# Fv variants against the BioH carboxylesterase: a residue-by-residue walk

The target is a carboxylesterase, the biotin synthesis protein BioH from a gammaproteobacterium, possibly only one domain of it. The binder is an antibody Fv, a VH and a VL domain. Every structure and every binding outcome on this page is a computed prediction; nothing here is measured.

Target sequence: MNNIWWQTKGQGNVHLVLLHGWGLNAEVWRCIDEELSSHFTLHLVDLPGFGRSRGFGALSLADMAEAVLQQAPDKAIWLGWSLGGLVASQIALTHPERVQALVTVASSPLF

Starting design: VH: EVQLVESGGGLIQPGGSLRLSCAASGFKIKFVDISWVRQAPGKGLEWVSVIYLSGDTDYADSVKGRFTISRDNSKNTLYLQMSSLRAEDTAVYYCARDQQNFLAYWGQGTMVTVSS VL: DIQMTQSPFTLSASVGDRVTITCRASQSIGNNLNWYQQKPGKAPKLLIYAASVRASGVPSRFSGSESGTDFTLTISSLQPEDFATYYCQQSYSASSTFGQGTKVEIK

Computed backbone of the complex, before any changes:
Amino acid sequence: MNNIWWQTKGQGNVHLVLLHGWGLNAEVWRCIDEELSSHFTLHLVDLPGFGRSRGFGALSLADMAEAVLQQAPDKAIWLGWSLGGLVASQIALTHPERVQALVTVASSPLF
Amino acid sequence: EVQLVESGGGLIQPGGSLRLSCAASGFKIKFVDISWVRQAPGKGLEWVSVIYLSGDTDYADSVKGRFTISRDNSKNTLYLQMSSLRAEDTAVYYCARDQQNFLAYWGQGTMVTVSS
Amino acid sequence: DIQMTQSPFTLSASVGDRVTITCRASQSIGNNLNWYQQKPGKAPKLLIYAASVRASGVPSRFSGSESGTDFTLTISSLQPEDFATYYCQQSYSASSTFGQGTKVEIK
Repeated sequence: MNNIWWQTKGQGNVHLVLLHGWGLNAEVWRCIDEELSSHFTLHLVDLPGFGRSRGFGALSLADMAEAVLQQAPDKAIWLGWSLGGLVASQIALTHPERVQALVTVASSPLF
Repeated sequence: EVQLVESGGGLIQPGGSLRLSCAASGFKIKFVDISWVRQAPGKGLEWVSVIYLSGDTDYADSVKGRFTISRDNSKNTLYLQMSSLRAEDTAVYYCARDQQNFLAYWGQGTMVTVSS
Repeated sequence: DIQMTQSPFTLSASVGDRVTITCRASQSIGNNLNWYQQKPGKAPKLLIYAASVRASGVPSRFSGSESGTDFTLTISSLQPEDFATYYCQQSYSASSTFGQGTKVEIK
């Protein structure tokens, strides 16, 4: 499959984009996505080259960030784990107007 | 500012060919999916074709084998090559940017009339 | 193909009315359902995506909901600028399909 996989849950006024780590996919968020979606509009994504977002060659961090950002809501809280934290940080540095807040986490909520 | 501007519409006879263009600005088409959607006069919306950011394409059954969607990333432009045109292809043709499986941005449309 | 059956075809209403438009999918599509507004001579405008999420800048009087394969667009208090044609669209499959449209007219 050659397009980026997304799933939207909830309808809160504040948008939250969840970015997984290297070698994983958006399923890492399943244990908390119901609780979060009761407060936010969640945007779950498999980063290009991972999970259901297959068919991509090697992308630079900047190109991965741009591809994700161009399909993301106009303004959101960005939460990233590991590689996802780097993608979110790249977006916050290059497009600060799109980022309401940046959250980076050291460990996955899915163990 | 995101903009999409279609051009290339006009009057053509049945069996003829026409190429539509959609000039994009405010974003890079290489990073998104972009579709053609048409609307016959007084009728509803009909999806025609999509080109994915990967370069893969899909078409509605009504146009398969006759229409080809393509893009030129260096010119930031989407194309629809139409051939073997029929009267039922008469419509306003819109290009639309896909964002998470919804069409967030639309051009103004270009009119194609297929008539003898 | 996934068929989208939209009703009513035409709806007459007055300013201030609560308006409900429905769309039924021929199979399960999850929340992969979008709503668009179109005024004469203009391109469609996205109102709702993911069945219930308002697009940026869309007034809060517009809301979407789902129950199984039935989807509803509600306008809680119709305004003069809301007289238009409304379309649902499934985005579950690559071959996206639109409903036939609902024209909302002045009573």

Numbering is sequential along each chain, not an antibody scheme.

In the starting model, VH does most of the work. In CDR-H1, Phe31 lies against a target helix at Asp63, Glu66, Ala67 and Gln70. CDR-H2 covers the target's N-terminal stretch: Leu53 meets Asn3, Ile4 and Phe56, while Ser54 and Asp56 hydrogen-bond at Asn2. In CDR-H3, Arg97 and Gln99 bond to the backbone of Gln70 and Ala72, and Gln100 reaches Trp6, Thr8, His43 and Gln71. VL adds a smaller patch, with Asn31, Tyr49, Ala50 and Val53 over Thr8, Thr41 and His43.

Each variant below is compared with the reference, the best design so far. A variant replaces the reference only if it is predicted to be better.

## VH L53A/S54N/Y105F

Two replacements sit in CDR-H2. Leu53 touches target Asn3, Ile4 and Phe56, and Ser54 hydrogen-bonds to the Asn2 backbone. The third, at Tyr105 late in CDR-H3, changes a residue that only grazes Asp74.

VH L53A/S54N/Y105F is likely a setback, so the starting design stays the reference. In the model, Asn54 keeps the Asn2 bond and adds one to the Arg54 backbone, but Ala53 reaches only Phe56 and Phe105 loses Asp74. The smaller side chain at 53 probably gives up useful greasy contact, though the three changes are not separated.

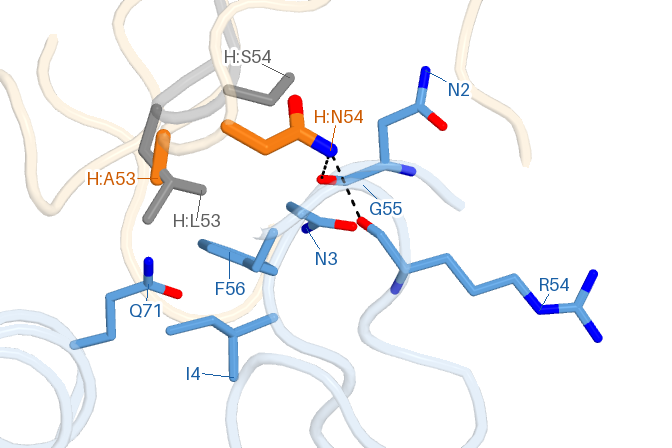
Close-up of VH S54N and L53A near target Asn2, Asn3, Ile4 and Phe56, with the old side chains gray, the new ones orange and the target blue. These views use one predicted model apiece and draw its polar contacts as dashes; the text goes by what most predictions agree on, which may be fewer bonds.

## VH F31I/Y52I/Q100Y

Phe31 covers the helix at Asp63, Glu66, Ala67 and Gln70. Tyr52 in CDR-H2 leans on Asn3. Gln100 lies against Trp6 and hydrogen-bonds to Thr8, His43 and the Gln71 backbone.

If VH F31I/Y52I/Q100Y is applied to the binder, predicted binding will go down, and by a lot. The reference is unchanged. The model finds no reliable placement for this variant, so it offers no new contacts to read. One plausible cause is that Tyr100 cannot reproduce the several polar bonds of Gln100, but two aromatic rings are lost as well.

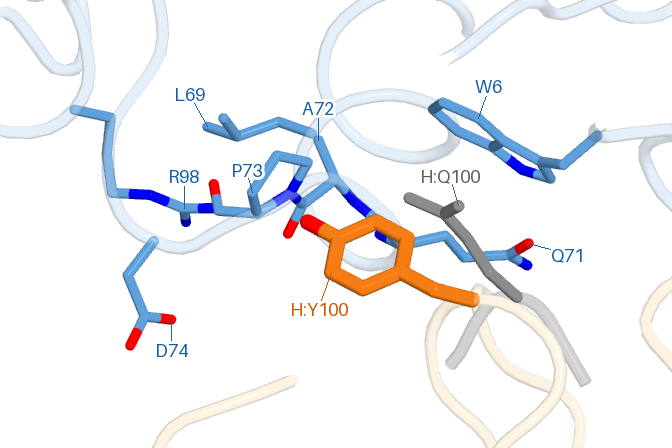
Close-up of VH Q100Y, laid onto the earlier design's pose, near target Trp6, Gln71 and Ala72.

## VH D33N

Asp33 in CDR-H1 has only marginal contact with target Asn3. The replacement keeps nearly the same size and removes the negative charge.

Binder with VH D33N: predicted to be a stronger hit than the reference, and it becomes the new one. Asn33 still makes only light contact, now with Asn3 and Gln71. Contacts this slight do not explain the gain; the lost charge is the clearest difference, and its role is a guess.

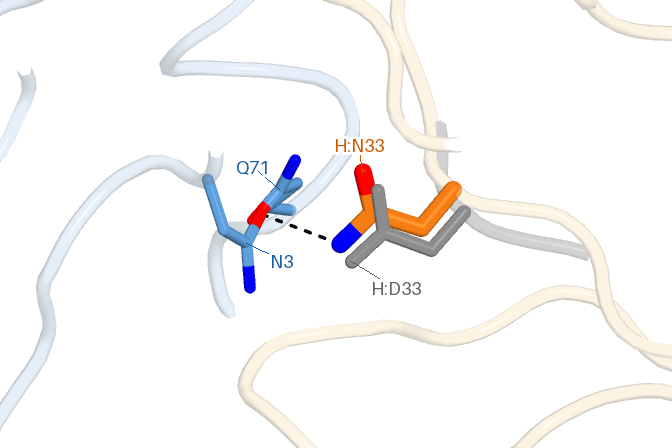
Close-up of VH D33N near target Asn3 and Gln71.

## VH Y52W/Q99K/N101Y

Tyr52 now rests on Met1, Asn2 and Asn3. Gln99 touches Gln71 and bonds to the Ala72 backbone. Asn101, also in CDR-H3, has no lasting contact.

VH Y52W/Q99K/N101Y is likely a wash, and the D33N design remains the reference. Trp52 holds the same three residues. Lys99 keeps the old contacts and gains a salt bridge with Asp74, though it sits near the like-charged Arg98. Tyr101 reaches Met1 and Trp6 and bonds to the Ile4 and Trp6 backbones, while Ser54 loses Phe56. Gains and costs may roughly cancel.

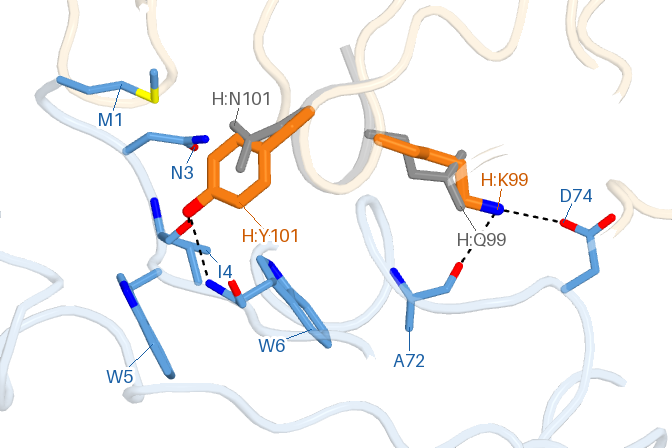
Close-up of VH Q99K and N101Y near target Met1, Ile4, Trp6, Ala72 and Asp74.

## VH N101Y

Here the tyrosine is tried alone, in place of an Asn101 that makes no steady contact.

If VH N101Y is applied to the binder, predicted binding will go down. The reference stands. Yet Tyr101 does find partners, lying on Trp6 and bonding to the Ile4 and Trp6 backbones, while Ser54 again loses Phe56. The new contacts do not explain the drop; perhaps the bulkier ring disturbs its surroundings. Since the previous triple variant holds level, Y52W, Q99K or the pair probably offsets this cost.

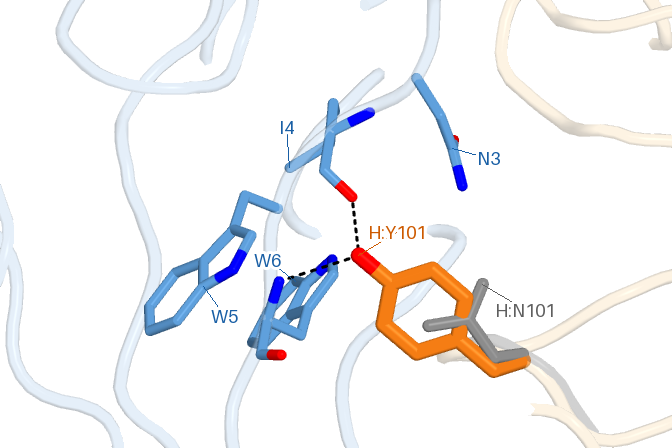
Close-up of VH N101Y near target Ile4, Trp5 and Trp6.

## VH R97V/VL Y49Q

Arg97 opens the contacting part of CDR-H3 and, in this reference, only brushes Gln70. Tyr49, a VL framework residue, lies against His43.

Binder with VH R97V/VL Y49Q: predicted to be a much weaker hit than the reference, which is kept. No dependable pose emerges. The pair removes a positive charge and an aromatic ring together, and either loss could matter.

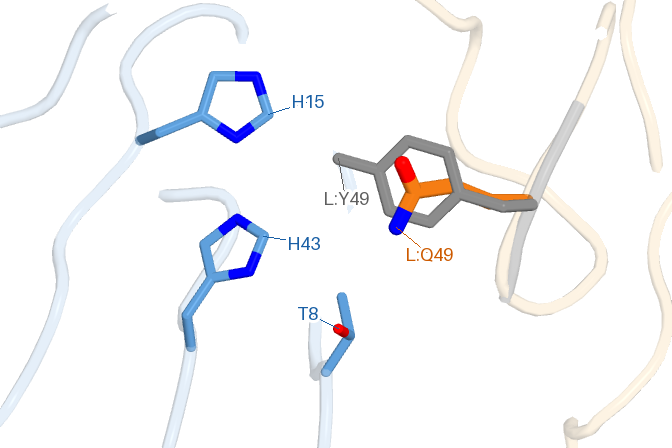
Close-up of VL Y49Q, laid onto the earlier design's pose, near target Thr8, His15 and His43.

## VH L53I/VL N31T

Leu53 touches Ile4, Phe56 and Ala67. Across the interface, Asn31 in CDR-L1 hydrogen-bonds to the Thr8 backbone.

VH L53I/VL N31T is likely a large setback, and the reference does not move. Ile53 keeps Ile4 and Phe56 and gains a backbone bond to Asn3, but loses Ala67. Thr31 makes no steady contact at all. Its shorter side chain probably cannot span to Thr8, though the share of each replacement is unknown.

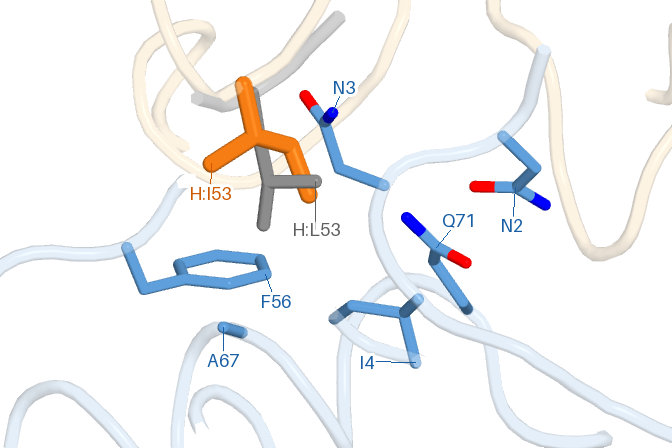
Close-up of VH L53I near target Asn3, Ile4, Phe56 and Ala67.

## VH N101T/VL N31R/VL Y49F

Asn101 is without steady contact, VL Asn31 bonds to the Thr8 backbone, and VL Tyr49 covers His43.

If VH N101T/VL N31R/VL Y49F is applied to the binder, predicted binding will go down sharply. The reference is retained. The model does not settle on a pose. Arg31 is much larger than asparagine and charged, which may not suit the space by Thr8, but the variant cannot assign blame.

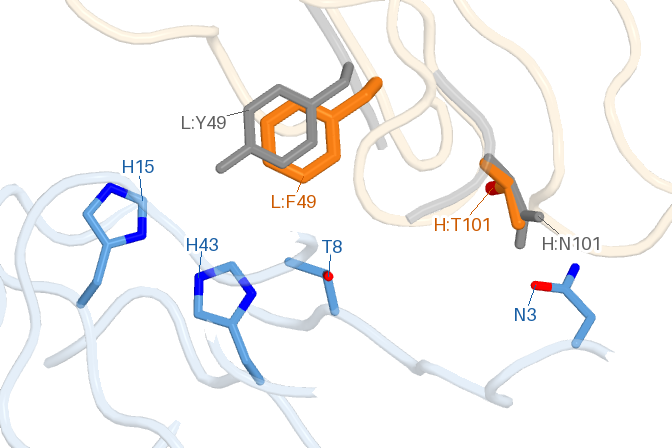
Close-up of VL Y49F and VH N101T near target Asn3, Thr8, His15 and His43.

## VH L53Y/S54T/R97Y

Leu53 meets Ile4, Phe56 and Ala67, Ser54 sits on Phe56, and Arg97 lightly touches Gln70.

Binder with VH L53Y/S54T/R97Y: predicted to be a far weaker hit than the reference, which carries on. Again the placement is unreliable. All three positions gain or change bulk, and crowding in CDR-H2 is a reasonable suspicion but not a demonstrated one.

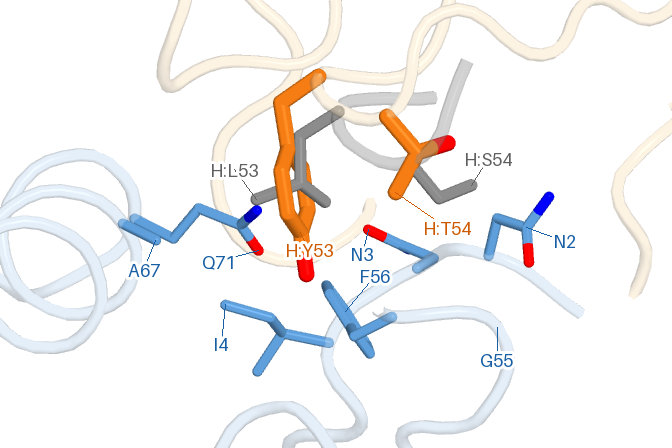
Close-up of VH L53Y and S54T near target Asn2, Asn3, Ile4, Phe56 and Ala67.

## VH S54G

This single replacement strips the side chain from Ser54, which rests on Phe56.

VH S54G is likely a wash, so the reference is not replaced. Gly54 bonds to Asn2 through its own backbone, and Asp56 does likewise, while VL Ser52 picks up a bond to Gln11. Tyr52 loses Asn2. The backbone bonds probably make up for the missing serine side chain.

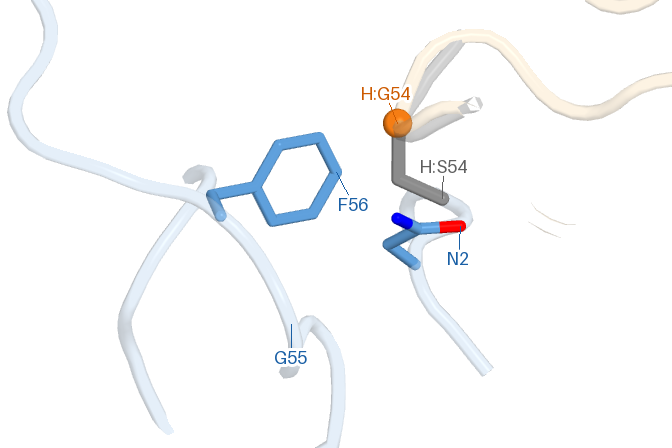
Close-up of VH S54G near target Asn2, Gly55 and Phe56.

## VH F27G/VL Y49F

Phe27, at the start of CDR-H1, makes slight contact with Gln70. VL Tyr49 covers His43.

If VH F27G/VL Y49F is applied to the binder, predicted binding will go down; the reference holds its place. Both listed contacts survive, Gly27 near Gln70 and Phe49 on His43, so they do not account for the loss. Glycine may loosen the loop that carries Phe31, but the tyrosine hydroxyl is gone too.

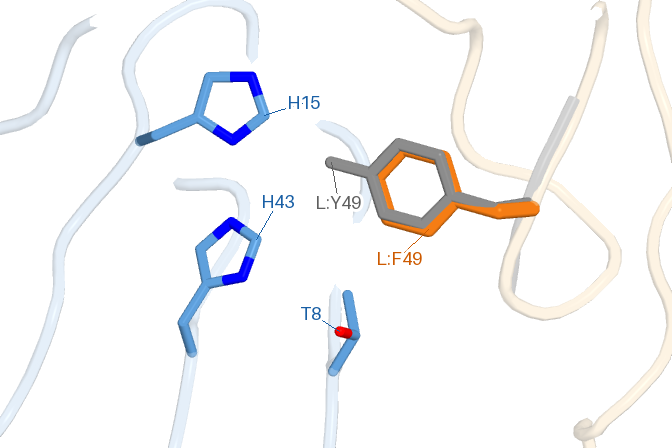
Close-up of VL Y49F near target Thr8, His15 and His43.

## VH D98Q/Q99K

These neighbors lie in CDR-H3. Asp98 has no steady contact, while Gln99 touches Gln71 and bonds to the Ala72 backbone.

Binder with VH D98Q/Q99K: predicted to be a stronger hit than the reference, and it takes over that role. Lys99 keeps both contacts and adds a salt bridge with Asp74, despite nearby Arg98. Gln98 grazes Met1 and Asn2, and the Gln100 backbone now bonds to Asn2 and Gln71, while Ser54 loses Phe56. Swapping a negative charge for a positive one near Asp74 probably helps, but the two replacements are not tested apart.

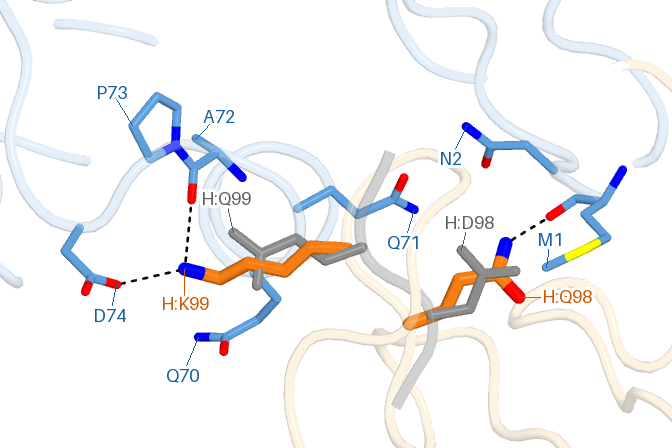
Close-up of VH Q99K and D98Q near target Met1, Asn2, Gln71, Ala72 and Asp74.

## VH F31L/Y52R/VL S96R

Phe31 covers Asp63, Glu66, Ala67 and Gln70; Tyr52 covers Met1, Asn2 and Asn3. Ser96, in CDR-L3, just reaches Met1.

VH F31L/Y52R/VL S96R is likely a setback, and the D98Q/Q99K design stays the reference. Leu31 keeps only Glu66 and Gln70. Arg52 gains a bond to the Met1 backbone, and VL Arg96 one to Asn2, but Val32 loses Gln70. The smaller, non-aromatic Leu31 probably covers the helix less well, and the added polar bonds do not compensate.

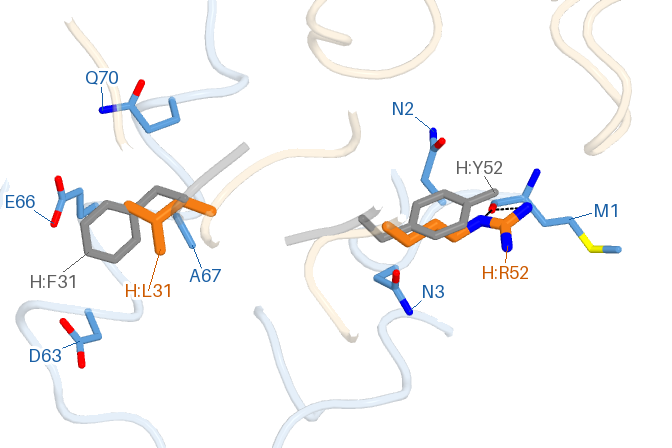
Close-up of VH F31L and Y52R near target Met1, Asn2, Asn3, Asp63, Glu66, Ala67 and Gln70.

## VH N33D/VL A94T

Asn33 now hydrogen-bonds to Asn2, and this variant restores the original aspartate. VL Ala94 in CDR-L3 scarcely meets Met1.

If VH N33D/VL A94T is applied to the binder, predicted binding will stay flat, and the reference is unaltered. Asp33 bonds to Gln71 instead of Asn2, Thr94 grazes Met1 and Asn2, and VL Ser52 gains Gln11. One polar partner seems to stand in for another, so the charge looks tolerable in this context.

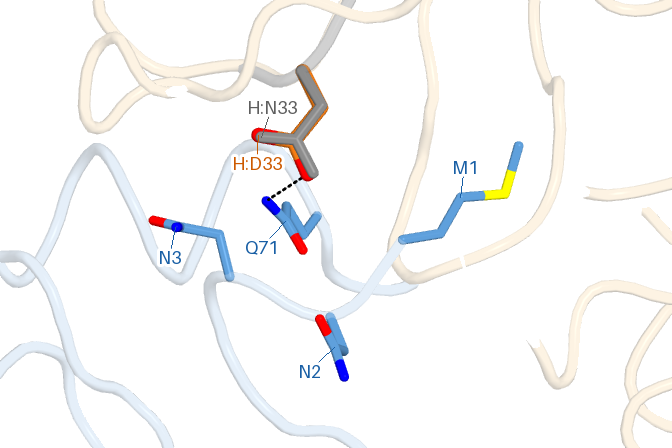
Close-up of VH N33D near target Asn2, Asn3 and Gln71.

## VH L103F

Leu103, late in CDR-H3, has no steady target contact.

Binder with VH L103F: predicted to be a comparable hit to the reference, which is not displaced. Phe103 finds no steady contact either. Around it, Asn33 trades Asn2 for Asn3, Ser54 and Asp56 engage Asn2, and Leu53 loses Asn3 and Ile4. These shifts probably balance out.

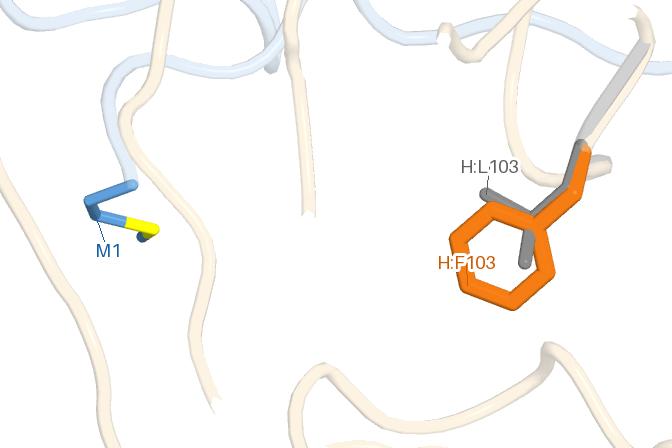
Close-up of VH L103F near target Met1.

## VH N101H/VL S96G

Asn101 now grazes Met1 and Asn2, and VL Ser96 grazes Met1.

VH N101H/VL S96G is likely a wash, leaving the reference as it is. His101 lies on Trp6 and bonds to its backbone, VL Gly96 touches nothing steadily, and VL Ser52 gains Gln11. The aromatic contact at 101 may be offset by the loss at 96.

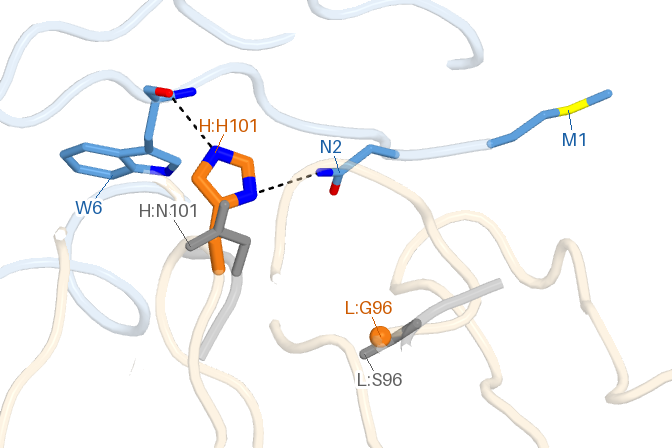
Close-up of VH N101H and VL S96G near target Met1, Asn2 and Trp6.

## VH N101Y/VL S91G/VL S96T

Asn101 and both VL serines, all in the third CDRs, have only fringe contact: Asn101 with Met1 and Asn2, the serines with Met1.

If VH N101Y/VL S91G/VL S96T is applied to the binder, predicted binding will go up, and this variant becomes the reference. Tyr101 covers Asn2 and Trp6 and bonds to the Trp6 backbone. VL Thr96 now rests on Met1, while Gly91 changes little. The larger side chains at 101 and 96 probably fill space around the N-terminus, though no single replacement can claim the gain.

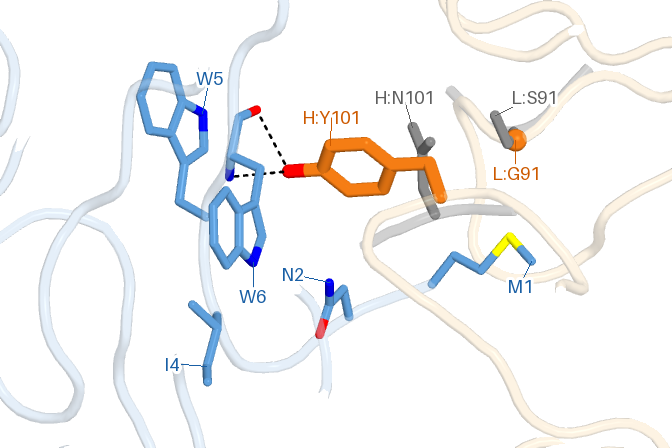
Close-up of VH N101Y and VL S91G near target Met1, Asn2, Ile4 and Trp6.

## The final design

The last reference is the overall best, predicted to be far better than the start. It carries VH D33N/D98Q/Q99K/N101Y and VL S91G/S96T.

Final design: VH: EVQLVESGGGLIQPGGSLRLSCAASGFKIKFVNISWVRQAPGKGLEWVSVIYLSGDTDYADSVKGRFTISRDNSKNTLYLQMSSLRAEDTAVYYCARQKQYFLAYWGQGTMVTVSS VL: DIQMTQSPFTLSASVGDRVTITCRASQSIGNNLNWYQQKPGKAPKLLIYAASVRASGVPSRFSGSESGTDFTLTISSLQPEDFATYYCQQGYSASTTFGQGTKVEIK

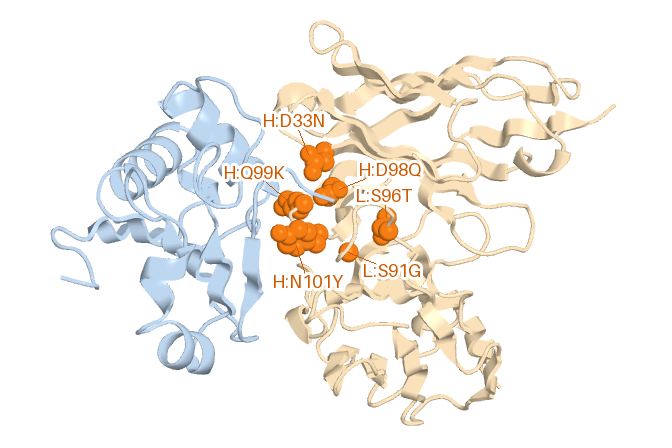
The whole final complex, target pale blue and binder pale orange, with the side chains that differ from the start shown as orange spheres.

## What this target wants from a binder

The predictions favor an aromatic side chain at VH 31 to cover the helix from Asp63 to Gln70; isoleucine and leucine both come with losses, though always alongside other changes. At VH 53 they favor leucine against Asn3 and Phe56, since alanine, isoleucine and tyrosine all appear in weaker variants. VH 52 seems to accept a tryptophan, while isoleucine and arginine appear only in losing combinations. VH 54 tolerates glycine.

In CDR-H3, the predictions favor keeping Gln100 for its many polar bonds and Arg97 for Gln70, with the caution that neither is tested alone. Lysine at 99 suits Asp74, but it appears once in a level variant and once in a better one, so the salt bridge guarantees nothing. Tyrosine at 101 depends on context: it is predicted to hurt alone in an earlier reference, yet belongs to the final gain. Asparagine at VH 33 helps early, while aspartate is tolerated later.

On VL, the safest reading is to keep Asn31 for the Thr8 backbone and Tyr49 over His43, because every variant that changes either one is predicted to be worse. A modest side chain such as threonine at 96 appears to suit Met1 better than arginine, again with other changes present.

Above all, the predictions advise against trading away several anchoring residues at once, and against assuming that a new contact means tighter binding.